Interviewer: How does a nanobody grip a surface of strands, where exposed backbone needs hydrogen bonds and small hydrophobic side chains lie among charged ones? The target is a bacterial Ig domain-containing protein from the Parcubacteria group.

Target: MPFFRAALIALLTLAGSYTLFETHAVLVGPELVIDSPQNGTTTADGFVAVTGHVARVVAFSIDGKTILPDKNGSFSETLVLPRGGSILTLRAADRFGHTVTKSRTIFAR

Starting nanobody: QVQLQESGGGLVQPGGSLRLSCTASESILGNAIFGWYRQISGKERELVARISSSSGSTDYSDSVKGRFTITRDNTKNTVYLQMNSLKRGDTAVYYCNAWVFTRDDIKLIWGQGTQVTVSS

Backbone model:
Amino acid sequence: MPFFRAALIALLTLAGSYTLFETHAVLVGPELVIDSPQNGTTTADGFVAVTGHVARVVAFSIDGKTILPDKNGSFSETLVLPRGGSILTLRAADRFGHTVTKSRTIFAR
Amino acid sequence: QVQLQESGGGLVQPGGSLRLSCTASESILGNAIFGWYRQISGKERELVARISSSSGSTDYSDSVKGRFTITRDNTKNTVYLQMNSLKRGDTAVYYCNAWVFTRDDIKLIWGQGTQVTVSS
């Protein structure tokens, strides 16, 4: 009987751990971090590097262009912007369909 | 309502080839990430390959690199999976999906699946 009690506790602990892990993923949602550009950045030549990382993301786009992030979740894209103000929109979704959207306002001289 | 239809599955001998097709019912040119997944009996559904419809960038699982090739034909709203050098371990139901970026939402759409059986 004591060995069955230990085995049951181990099984419940494993089941509990899986449940907490899956619940955490659903509740936290996708992560999108933009390292550059900063909001309000001015470019001299119309080129802007859009860099950062994502976590828990299976679908991602930068300025309407669909992107496959690398295995570490990193992205690095260089865009050519028209002269004047532009709003760059980044959109991401996790495997559960939750989405995150972030924007950056950029000015090209 | 966008729907995905898979075709091209079947029975093939080890070392053989098959070409799977996934056709979208509407044009989603430039708006999607297409993926092929498979479910081997008794296992969870796993990624096989993905393609960005706008950039054409691709990503493969390690188990299929060098043997499988994902391609797209945007004029036919179709994504293909060319499967070469097939092994018994490739036997599975193959599913196509698409993450579609609409103006208001990012939607996931699955096909119904097509059976691939590799057997001598």

Designer: Structures and outcomes here are all computed, with no binding measured. Numbering is sequential along each chain, not an antibody scheme.

Interviewer: The binder's Ser55, in CDR2, grazes target Lys65 and Thr66. Does S55T improve binding?

Designer: Yes, predicted binding goes up. Thr55 rests against target Lys65, probably helped by its extra methyl, though binder Ser52 loses its packing on target Thr66. S55T is kept.

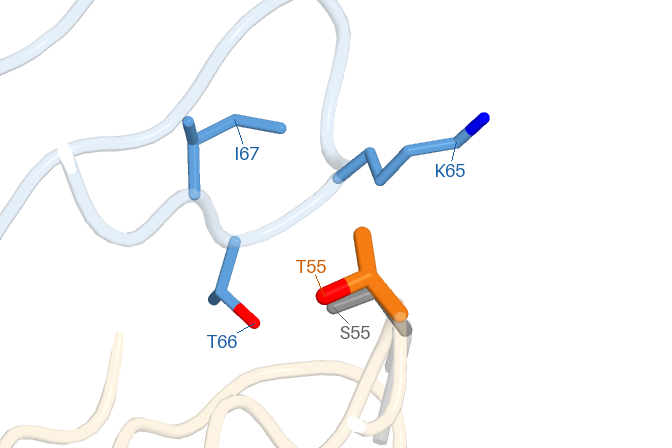
S55T beside target Lys65 and Thr66, with the old side chain gray, the new orange and target residues blue. Dashes in these pictures mark polar contacts in a single prediction; some don't hold up in repeat predictions, and the text doesn't count them.

Interviewer: Binder Arg50 brushes target Val58 and Leu68. In CDR3, Trp99 covers target Val58, Ala59, Arg95 and Gly97, and Ile106 meets target Arg91 through Ala93 and Thr99. What is the net effect of R50G, W99D and I106V?

Designer: A large predicted loss, with no reliable pose. Putting a charge on a hydrophobic patch may contribute, but the substitutions aren't separated.

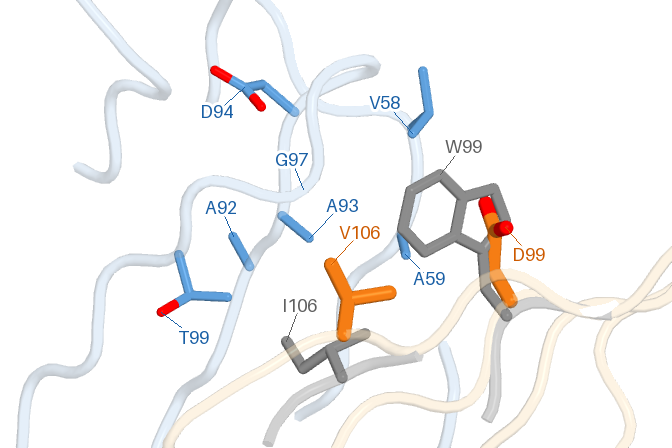
I106V and W99D laid onto the earlier pose, near target Val58, Ala59 and Ala93.

Interviewer: In CDR3, Thr102's backbone hydrogen-bonds to target Arg91. Does T102E leave affinity intact?

Designer: Yes, predicted affinity is about the same. The bond survives, presumably because it needs no particular side chain. Binder Arg50 gains a bond to target Val58's backbone, while Ile106 leaves target Ala92. This mutant isn't kept.

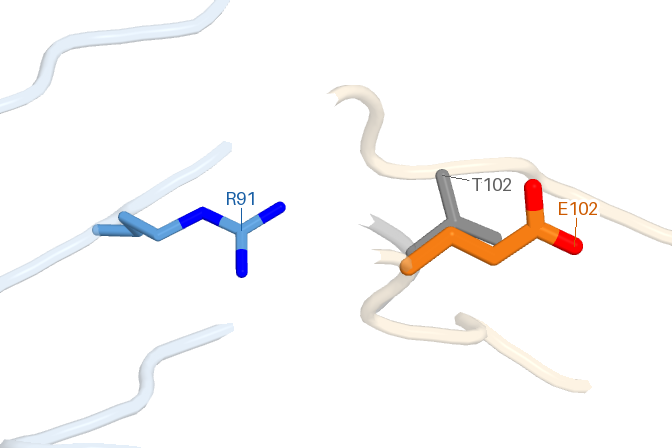
T102E beside target Arg91.

Interviewer: In CDR1, Ile33 contacts target Ala59, Thr66 and Leu68, while Phe34 has no steady partner. Do I33V and F34W, together with T102E, help?

Designer: Yes, modelled binding rises, and all three stay. Val33 and Glu102 keep the old contacts, and Trp34 makes no steady one. Binder Asn31 and Arg50 gain hydrogen bonds to the target backbone at Gly64 and Val58, and framework Glu44 to target Tyr18, while binder Asp105 and Ile106 lose contacts. The CDR1 pair may reseat the loop, but neither earns individual credit.

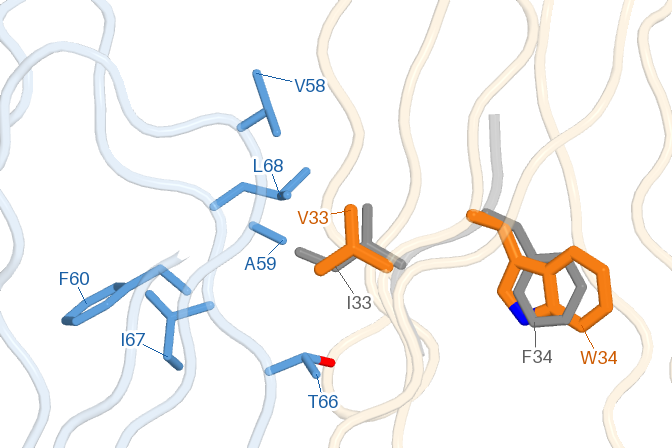
I33V and F34W near target Ala59, Thr66 and Leu68.

Interviewer: In CDR2, Ser52 hydrogen-bonds to target Thr66's backbone and side chain, and Ser53 skims that residue. Ile106 now lies against target Arg91 and Thr99. What comes of S52P, S53A and I106T?

Designer: A large computed loss, without a dependable pose. Proline lacks Ser52's hydroxyl and threonine makes a hydrophobic contact more polar, so either could matter.

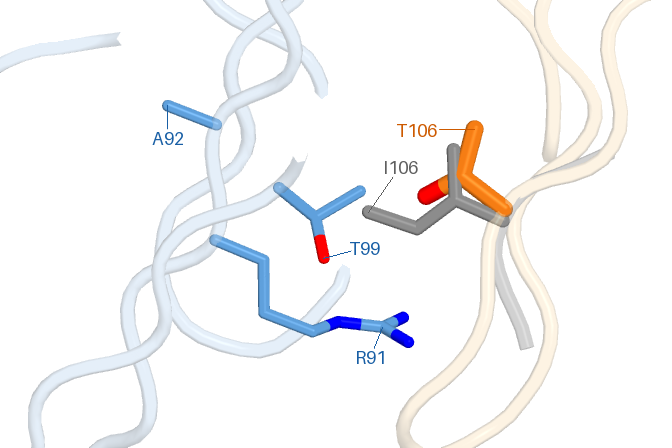
I106T laid onto the earlier pose, near target Arg91 and Thr99.

Interviewer: Val33 sits on target Ala59, Thr66 and Leu68, and CDR2's Ser57 also meets that leucine. Does affinity survive V33T, S53D and S57R?

Designer: No, predicted affinity drops sharply, and the pose is uncertain. A hydroxyl and two new charges may suit this partly hydrophobic patch poorly.

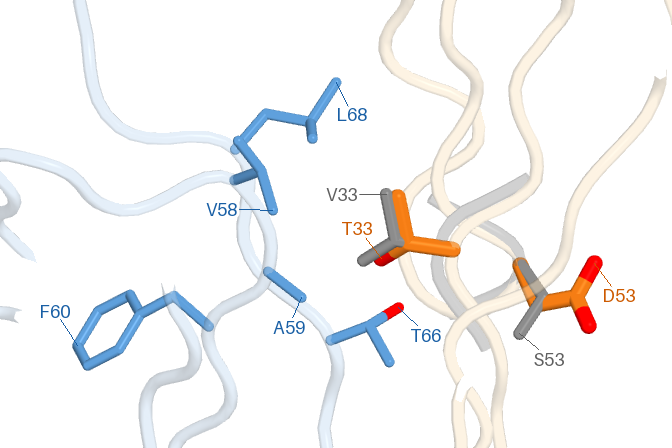
V33T and S53D near target Ala59, Thr66 and Leu68.

Interviewer: CDR1's Ala32 bonds through its backbone to target Thr66. Does A32V bind better?

Designer: No, it is predicted to bind worse. The bond remains, so the contacts don't explain the loss.

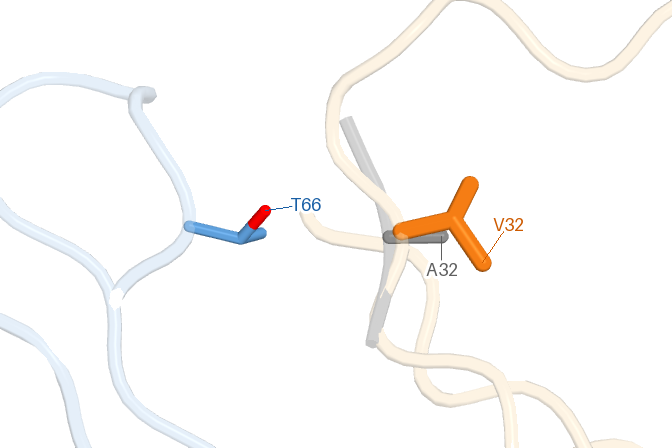
A32V beside target Thr66.

Interviewer: At those same contact positions, what is the net effect of A32T, V33I and I106V?

Designer: A net loss in modelled binding. Thr32 and Ile33 keep their partners, but the shorter Val106 no longer reaches target Thr99. Binder Asp105 regains a bond to target Arg91, and Glu44 loses target Tyr18. Lost reach or branching at position 32 may contribute.

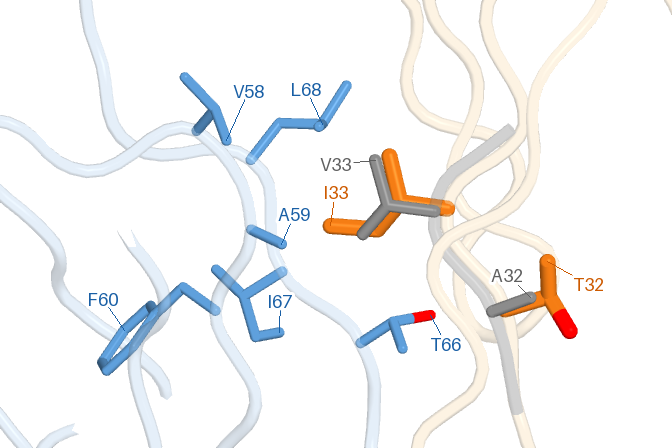
V33I and A32T near target Ala59, Thr66 and Leu68.

Interviewer: CDR3's Arg103 only grazes target Arg91. Is affinity intact when R103T joins A32T and V33W, both beside target Thr66?

Designer: No, expected affinity falls steeply, with no trustworthy pose. Tryptophan may be too large where valine and isoleucine fit, though it isn't tested alone.

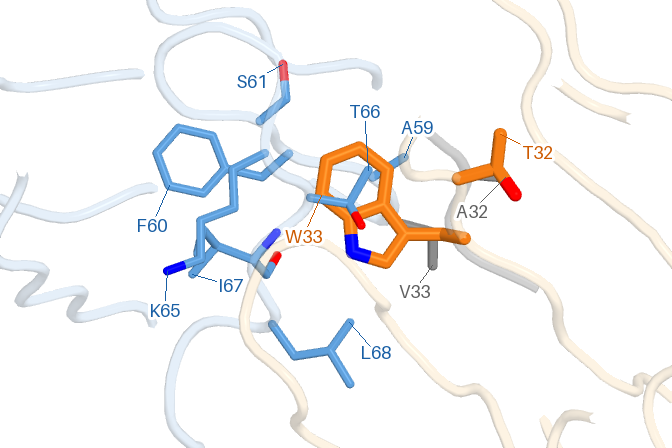
V33W and A32T laid onto the earlier pose, near target Ala59, Thr66 and Leu68.

Interviewer: In CDR2, Ser54 nestles against target Lys65 and Thr66, hydrogen-bonding to the latter. Ser53 and Thr58 lightly touch target Thr66 and Leu68, respectively. Do S53Y, S54R and T58N help?

Designer: No, predicted binding is far worse, and no clear pose emerges. Arginine probably cannot reproduce serine's short-range bonds, although the other substitutions may also hurt.

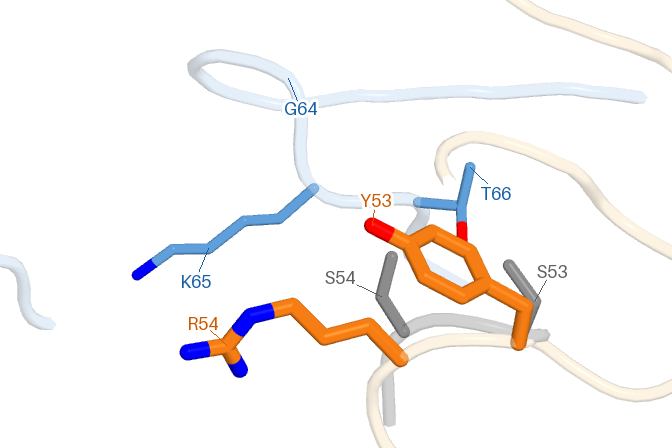
S54R and S53Y near target Gly64, Lys65 and Thr66.

Interviewer: CDR1's Asn31 bonds to target Gly64's backbone, and Ser52 to target Thr66. What is the net result of N31L, S52I and S53N?

Designer: A large predicted loss, with the placement unresolved. Leucine and isoleucine cannot form side-chain hydrogen bonds, which is a plausible cause.

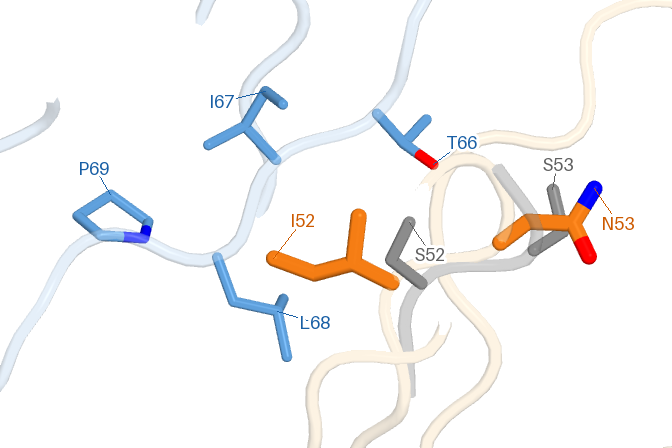
S52I and S53N laid onto the earlier pose, near target Thr66 and Leu68.

Interviewer: Ala32 bonds to target Thr66, CDR2's Ile51 brushes target Leu68, and Trp99 now covers target Val58, Ala59, Ala93, Asp94 and Gly97. Do A32V, I51R and W99F leave affinity unchanged?

Designer: No, predicted affinity actually increases, making this the best design so far. Phe99 keeps target Val58, Ala59 and Ala93, Val32 only skims target Thr66, and Arg51 has no steady contact. Ser52 gains target Leu68 and Ile106 regains target Ala93, while Glu44 loses target Tyr18. The smaller ring may allow closer seating. A32V alone was unfavorable, so the gain likely comes from its companions or the combination.

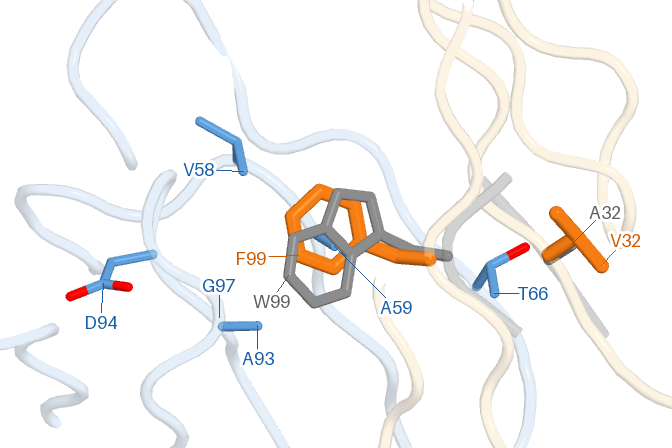
W99F and A32V near target Val58, Ala59, Thr66 and Ala93.

Interviewer: CDR2's Arg50 bonds to target Val58's backbone and lies along target Leu68. Does R50Y improve binding?

Designer: No, modelled binding is far worse, with no reliable pose. A rigid ring probably cannot replace arginine's flexible stem and hydrogen-donating tip.

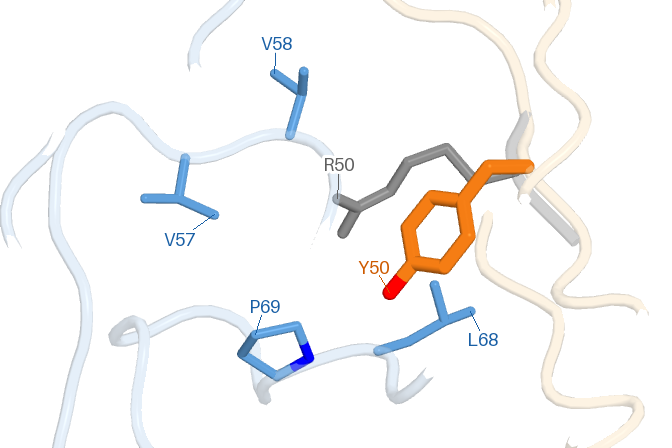
R50Y laid onto the earlier pose, near target Val58 and Leu68.

Interviewer: CDR3's Asp105 hardly touches target Arg91. What is the net effect of D105S?

Designer: Essentially none is predicted. Ser105's backbone bonds to that arginine, and the acidic charge seems dispensable. Asp105 stays.

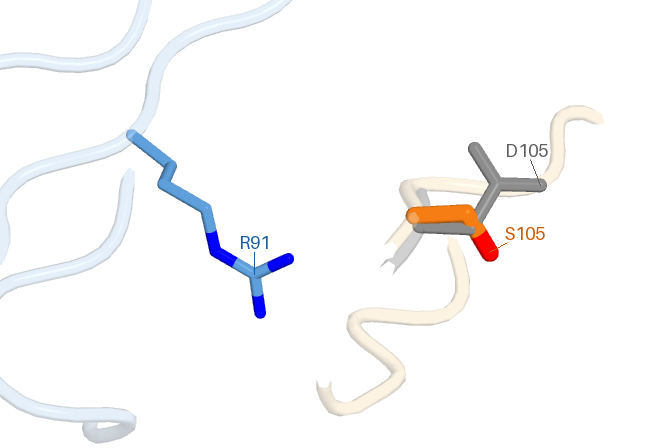
D105S beside target Arg91.

Interviewer: CDR3's Leu108 skims target Arg95, Phe96 and Gly97. Does L108Y preserve affinity?

Designer: No, computed affinity drops sharply. Tyr108 actually packs against target Phe96 and Gly97, so the contacts leave this loss unexplained.

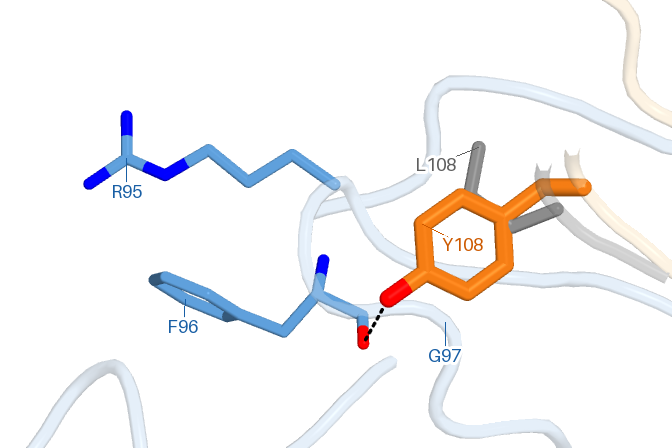
L108Y near target Arg95, Phe96 and Gly97.

Interviewer: CDR3's Phe101 spans target Ala59, Phe60, Ser61, Thr66 and Arg91. Does F101L help, combined with S53T and S54F beside target Thr66?

Designer: No, this mutant is predicted to bind far worse and has no convincing pose. Losing Phe101's broad ring, Ser54's hydroxyl or both could be responsible.

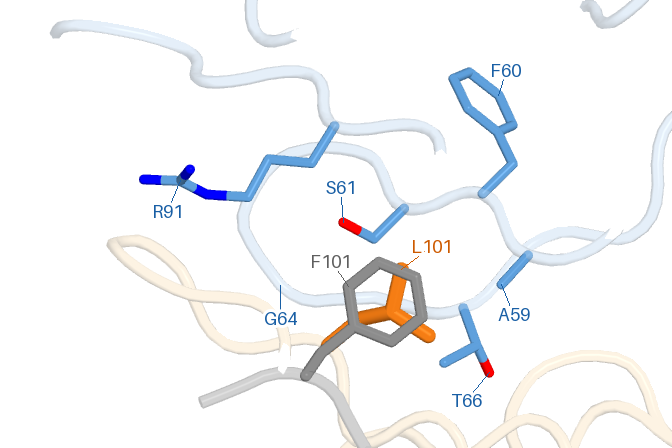
F101L near target Ala59, Phe60, Ser61, Thr66 and Arg91.

Interviewer: Which design comes out best overall?

Designer: The one carrying A32V, I33V, F34W, I51R, S55T, W99F and T102E. It is predicted to bind far better than the start, with a confidently modelled interface.

Final nanobody: QVQLQESGGGLVQPGGSLRLSCTASESILGNVVWGWYRQISGKERELVARRSSSTGSTDYSDSVKGRFTITRDNTKNTVYLQMNSLKRGDTAVYYCNAFVFERDDIKLIWGQGTQVTVSS

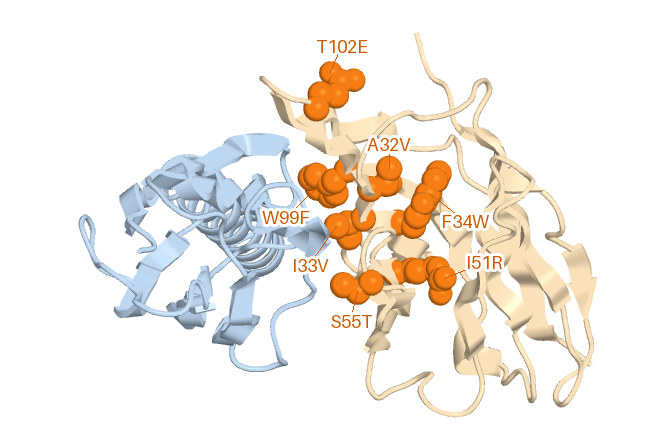
The final complex, with the target pale blue, the binder pale orange and side chains differing from the start as orange spheres.

Interviewer: What does this target want from a binder?

Designer: The predictions favor hydrogen bonds to its exposed backbone: small hydroxyl residues at binder positions 52 and 54 for target Thr66, Arg50 for target Val58, and Asn31 for target Gly64. Threonine at 55 suits target Lys65.

They also favor compact hydrophobic packing: Val33 on target Ala59 and Thr66, aromatic rings at 99 and 101 around target Ala59, and Ile106 across target Arg91, Ala93 and Thr99. Binder positions 102 and 105 tolerate the substitutions tried.

They disfavor tyrosine at binder positions 50 and 108, and A32V alone. Less certainly, since these come in combinations, they disfavor bulk at 33, 52 and 54 and polar replacements at the hydrophobic contacts.